A phenylalanine at the end of a strongly acidic stretch of helix marks this site on the STAS domain protein (sulfate transporter / antisigma-factor antagonist) of Candidatus Nitrosacidococcus. Neighbouring strands complete the surface. The binder is a nanobody, and both chains are numbered sequentially, without an antibody numbering scheme.

Target: MSYKIETTSTKNFKIIGVLTFDTVINAGEEGIDLFEFVNDIRVDLQEVTHIDSAGLVLLISWMRYARLRNKSLQFLNVSEKILALAKVSDLDQIIPFS

Starting nanobody: QVQLQESGGGLVQPGGSLRLSCAASGRTFGIRSMSWFRQAPGKEREFVATANWNTGSTFYADSVQGRFTVSRDNAKNTVYLQMNSLKPEDTAVYYCAIKIRIGPGGYEYYWGQGTQVTVSS

Every structure here is computed, and each change in binding reflects a model's assessment of the interface rather than a measurement. Mutations are always in the nanobody, and the starting design is the first lead.

In CDR1, Arg32 forms salt bridges with the target's Glu29 and Asp33. Would R32D change binding? Yes, it is predicted to be far weaker. The model finds no convincing placement, probably because a carboxylate now faces two others.

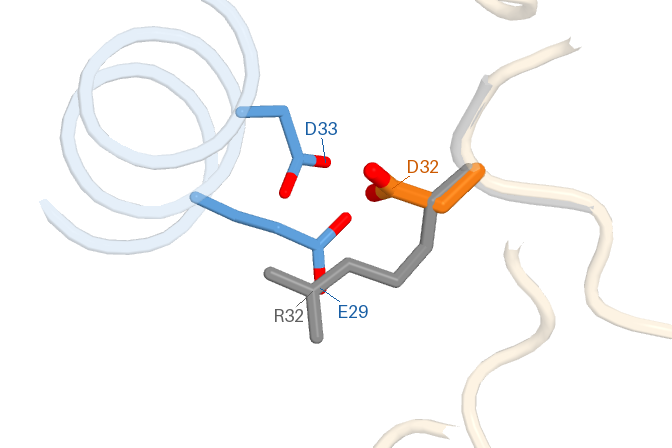
R32D, overlaid on the earlier pose near the target's Glu29 and Asp33, with the old side chain gray, the new one orange and target residues blue. Here and below, any dashes link polar atoms that lie close in one sampled model; the text follows the consensus of the predictions, so the two can differ.

Ser57 in CDR2 hydrogen-bonds to the target's Ile5 backbone and Glu30, and touches Leu34. Should S57D be adopted or avoided? Avoided, as predicted binding drops sharply. No reliable complex emerges; aspartate likely loses the hydroxyl's donor role and repels Glu30.

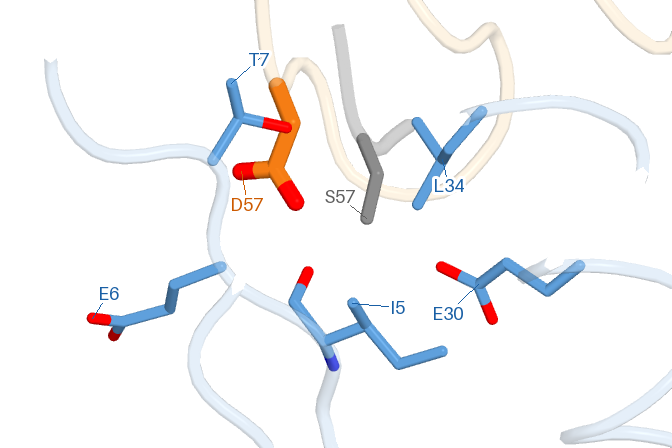
S57D near the target's Ile5, Glu6, Thr7, Glu30 and Leu34.

Thr55 in CDR2 hydrogen-bonds to the target's Glu30, while Tyr107 in CDR3 only grazes Glu36. What do T55H and Y107A do to complex formation? They are predicted to favour it, and this variant becomes the current lead. His55 still touches Glu30 and reaches the target's Tyr3 for packing and a hydrogen bond. Ala107 makes no lasting contact, and Ser57 loses its bond to the target's Ile5. The longer reach may help, but neither mutation can be credited alone.

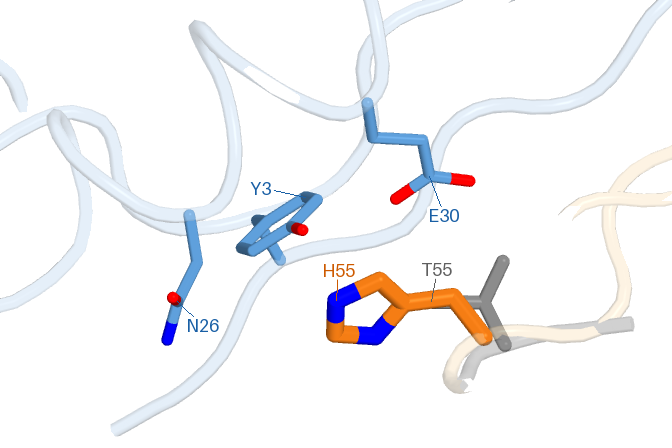
T55H near the target's Tyr3, Asn26 and Glu30.

Ser57 still contacts the target's Glu30 and Leu34, and Tyr109 in CDR3 hydrogen-bonds to Glu36. Does S57V with Y109F bind more tightly or more loosely than the current lead? Far more loosely, the model predicts, with no dependable pose. Each mutation removes a hydroxyl from a target glutamate, so either could be responsible.

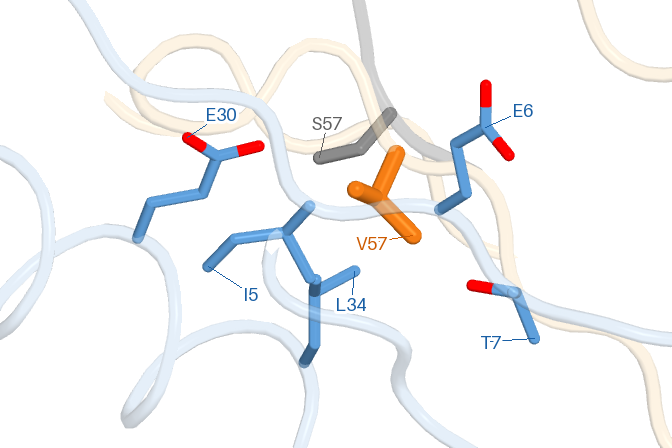
S57V, overlaid on the earlier pose near the target's Ile5, Glu6, Thr7, Glu30 and Leu34.

Thr58 in CDR2 bonds through its backbone to the target's Thr7. If we introduce T58R, which way does binding go? Steeply down, by prediction. The backbone bond survives, and His55 even gains contact with the target's Asn26, so the contacts do not explain the loss.

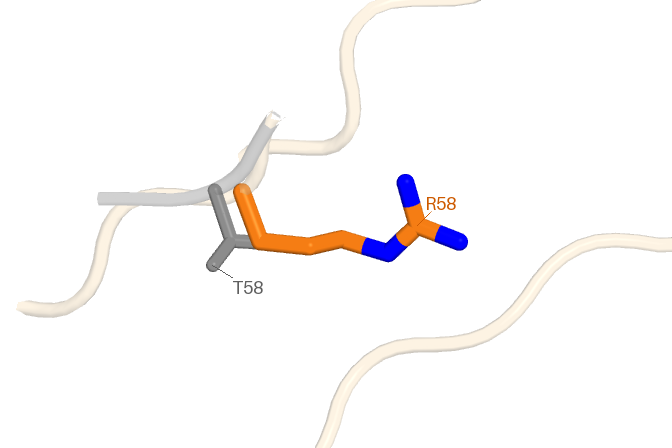
T58R, with no target residue close enough to be drawn.

Suppose Arg32, paired with the target's Glu29 and Asp33, undergoes R32L. Is that an upgrade? No, it is a large predicted downgrade. The nanobody finds no settled position, which suggests that a greasy side chain cannot replace the salt bridges.

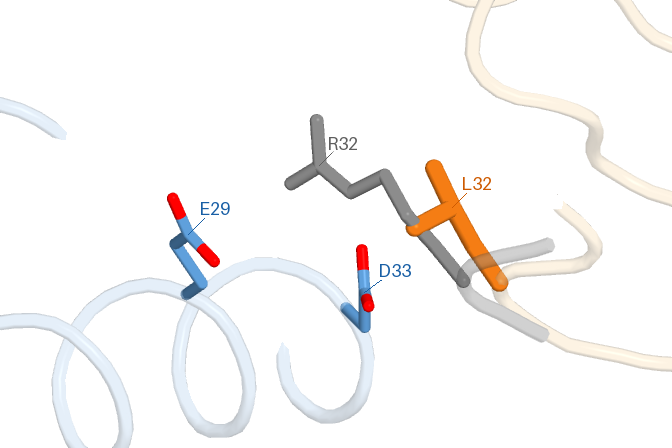
R32L near the target's Glu29 and Asp33.

His55 touches the target's Tyr3 and Glu30, and Lys99 in CDR3 forms salt bridges with Asp33 and Glu36. Would H55R with K99S bind any differently? Yes, much more weakly in the prediction. No credible placement remains. Losing the lysine's charge is a plausible cause, though arginine may also fit poorly at 55.

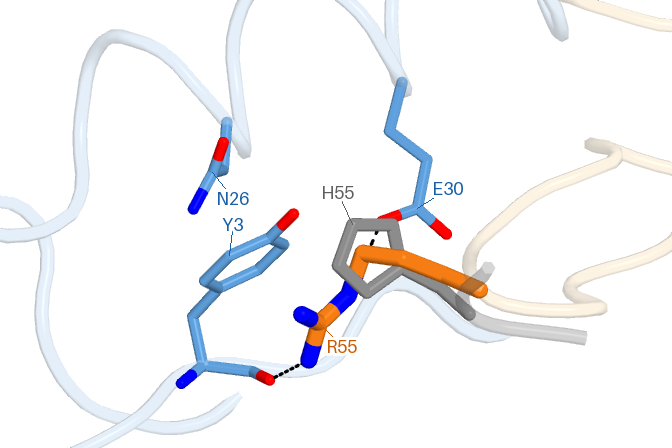
H55R near the target's Tyr3, Asn26 and Glu30.

With His55 bonded to the target's Tyr3 and Tyr109 to Glu36, should H55T with Y109R be avoided? Not necessarily; the pair is predicted to be about neutral, and the current lead stays. Thr55 bonds to the target's Glu30, Ser57 regains the Ile5 backbone, and Arg109 forms a salt bridge with Glu36. One set of polar contacts seems to substitute for another.

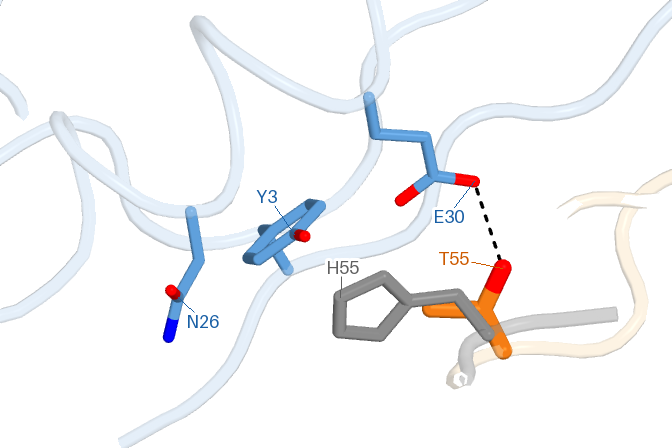
H55T near the target's Tyr3, Asn26 and Glu30.

Ser57 bonds to the target's Glu30 and rests against Leu34. How does S57T affect complex formation? It is predicted to favour it, giving a new current lead. Thr57 bonds to the target's Ile5 backbone and packs against Glu6 and Leu34. Nearby contacts shift: the nanobody's Asn52 and Asn54 now bond to Glu30, while Arg32 loses its salt bridge to Glu29. Threonine probably suits this spot because it keeps a hydroxyl and adds a methyl for packing.

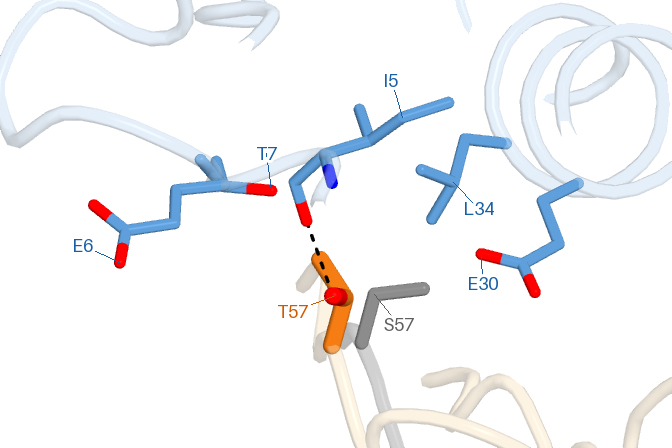
S57T near the target's Ile5, Glu6, Thr7, Glu30 and Leu34.

His55 now bonds to the target's Tyr3 backbone and Glu30, and Phe59 in CDR2 lies against Thr7, Lys11, Phe13, Phe37 and Val38. Does H55T with F59Y bind more tightly or more loosely? More tightly, says the model, and it becomes the current lead. Tyr59 keeps the same neighbours. Thr55 and Thr57 bond to Glu30 in place of Asn52 and Asn54, and Arg32 recovers its salt bridge to Glu29. That rearrangement may underlie the gain, but the two mutations' shares are unknown.

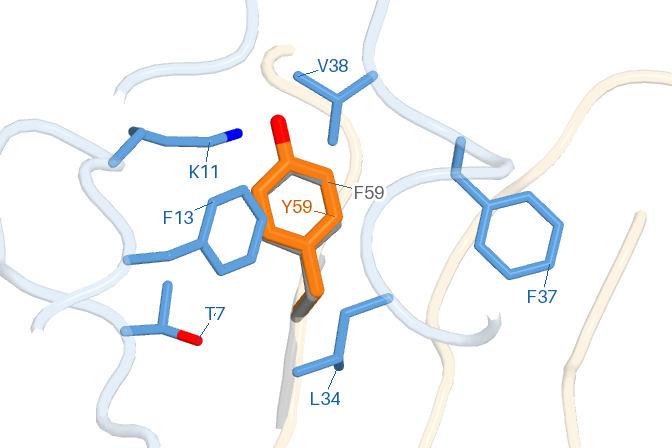
F59Y near the target's Thr7, Lys11, Phe13, Leu34, Phe37 and Val38.

The nanobody's Ser33 in CDR1 has no steady partner, while Tyr59 covers the patch around the target's Phe13. If we introduce S33Y and Y59F, does binding move? No, it is predicted to hold about steady, and the current lead stays. Tyr33 packs against the target's Asp33, Glu36 and Phe37 and bonds to Glu36, while Phe59 lets go of Lys11. The effects may cancel, or both may be small.

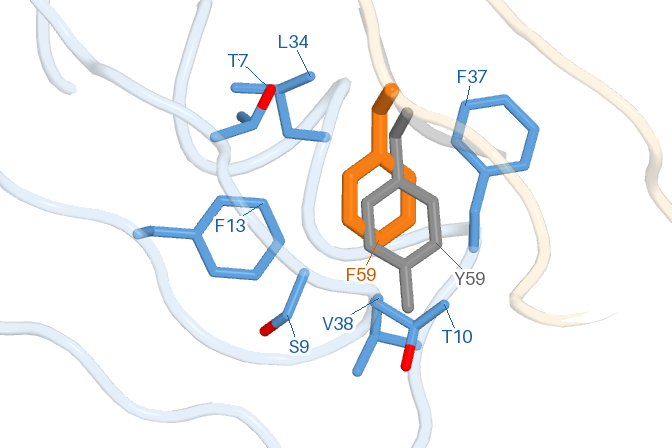
Y59F near the target's Thr7, Ser9, Thr10, Phe13, Leu34, Phe37 and Val38.

Arg32 pairs with the target's Glu29 and Asp33, and Asn52 in CDR2 touches Glu30. Would swapping in R32L and N52M be an upgrade? No, predicted binding falls a long way. Met52 spreads across the target's Glu30, Asp33 and Leu34, but Leu32 only brushes Asp33. Given the earlier result with R32L alone, the missing salt bridges are the likely cause.

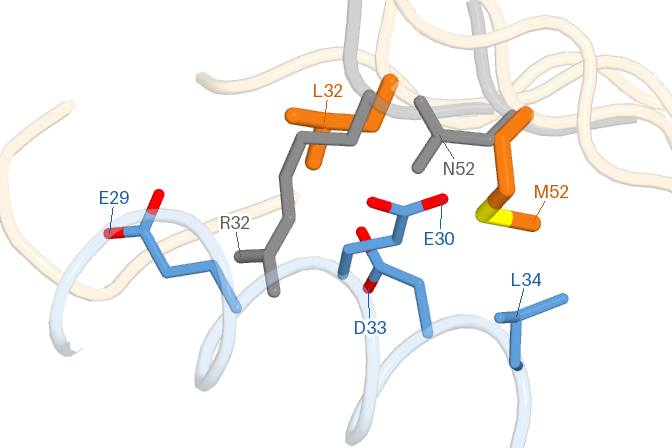
N52M and R32L near the target's Glu29, Glu30, Asp33 and Leu34.

Thr55 and Tyr109 hydrogen-bond to the target's Glu30 and Glu36, respectively. Would T55L with Y109K alter binding? Yes, it is expected to be much weaker. Leu55 touches the target's Tyr3, Lys4 and Glu30 without a hydrogen bond, Lys109 forms a salt bridge with Glu36, and Arg32 loses its bridge to Glu29. Since a variant with Arg109 was tolerated, suspicion falls on the nonpolar leucine, without proof.

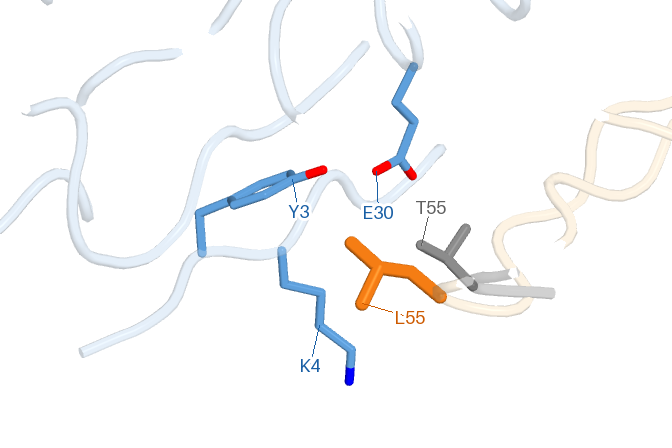
T55L near the target's Tyr3, Lys4 and Glu30.

Arg32 bridges the target's Glu29 and Asp33, and Thr57 bonds to the Ile5 backbone and Glu30. Should R32K with T57I be adopted or avoided? Avoided, since modelled binding falls heavily. The complex has no trustworthy arrangement. Isoleucine lacks the hydroxyl, and lysine may not span two carboxylates as arginine does; either could matter.

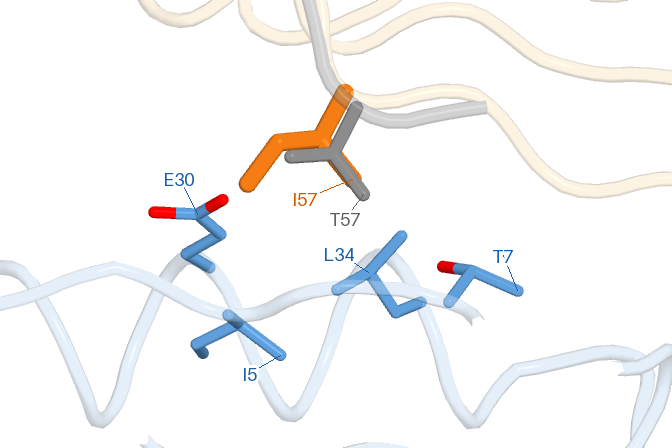
T57I near the target's Ile5, Thr7, Glu30 and Leu34.

Lys99 forms salt bridges with the target's Asp33 and Glu36. What does K99R do to complex formation? It is predicted to disfavour it strongly. Arg99 makes the same contacts, so they offer no explanation, though its bulkier tip may fit less well.

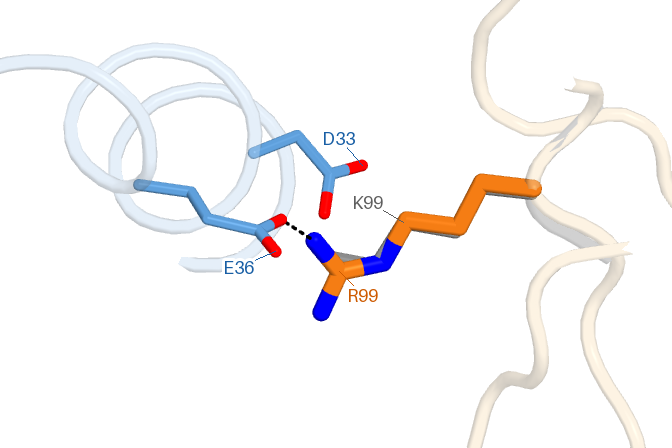
K99R near the target's Asp33 and Glu36.

Thr57 touches the target's Ile5, Glu30 and Leu34, and Tyr59 reaches from Lys11 to Val38. Does T57S with Y59F bind more tightly or more loosely? Much more loosely, by prediction. Ser57 keeps both hydrogen bonds but loses Leu34, and Phe59 loses Lys11. Because S57T helped alone and Y59F was tolerated alongside S33Y, the missing methyl is the likelier cause.

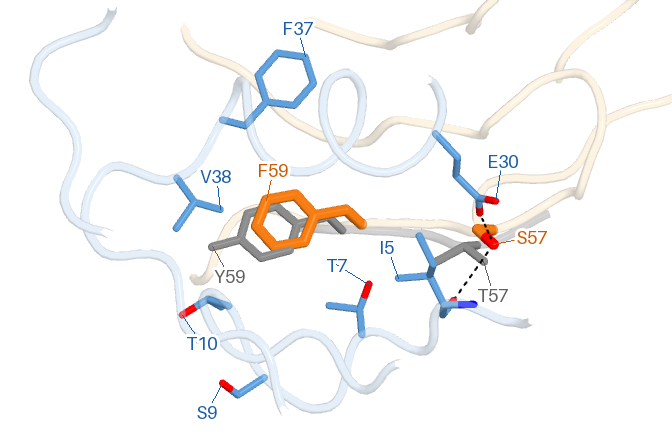
Y59F and T57S near the target's Ile5, Thr7, Ser9, Thr10, Glu30, Phe37 and Val38.

The nanobody's Ser33 still has no steady contact. If we introduce S33Y alone, does binding change? No, the prediction is essentially level, and the current lead stays. Tyr33 again contacts the target's Asp33, Glu36 and Phe37, but Tyr109 stops packing against Glu36, so the tyrosines may be competing. The result also suggests that Y59F costs little when Tyr33 is present.

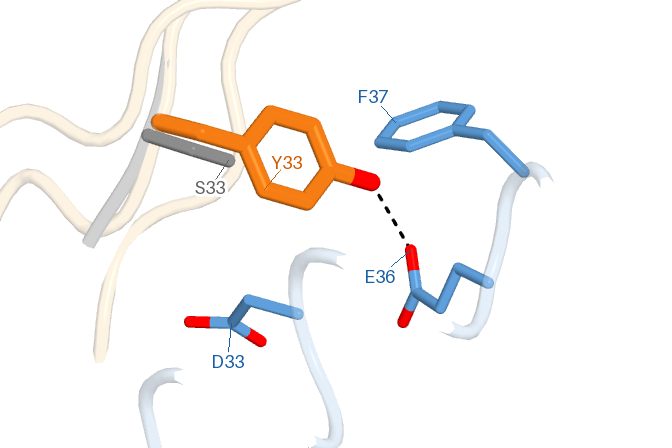
S33Y near the target's Asp33, Glu36 and Phe37.

The best design overall is therefore the lead formed by H55T with F59Y. It differs from the start by S57T, F59Y and Y107A, and is predicted to bind far better, with a confidently modelled interface.

Final nanobody: QVQLQESGGGLVQPGGSLRLSCAASGRTFGIRSMSWFRQAPGKEREFVATANWNTGTTYYADSVQGRFTVSRDNAKNTVYLQMNSLKPEDTAVYYCAIKIRIGPGGAEYYWGQGTQVTVSS

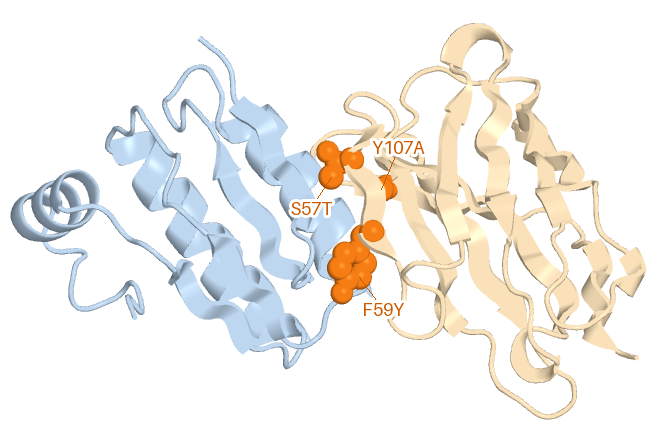
The final complex, with the target pale blue, the binder pale orange and side chains that differ from the start as orange spheres.

The predictions favour a binder that meets the acidic helix with well-fitted positive charges: Arg32 for the target's Glu29 and Asp33, and Lys99, rather than arginine, for Asp33 and Glu36. Arg101 also pairs with the target's Glu29, though it is never varied. Tyr109 supplies a hydrogen bond to Glu36, where arginine may also serve.

In CDR2, they favour threonine at 57, which bonds to the target's Ile5 backbone and Glu30 while packing on Leu34, and a polar threonine or histidine at 55. Thr58 is best retained. An aromatic ring at 59 covers the target's Phe13, Phe37 and Val38, with the nanobody's own Phe37, Phe47 and Thr50 also against the target's Phe37.

The predictions argue against acidic residues at binder positions 32 and 57, leucine at 32 and arginine at 58. Less certainly, because those mutations come in pairs, they disfavour purely hydrophobic side chains at 55 and 57. Extra contacts alone, as with Tyr33, bring no predicted gain.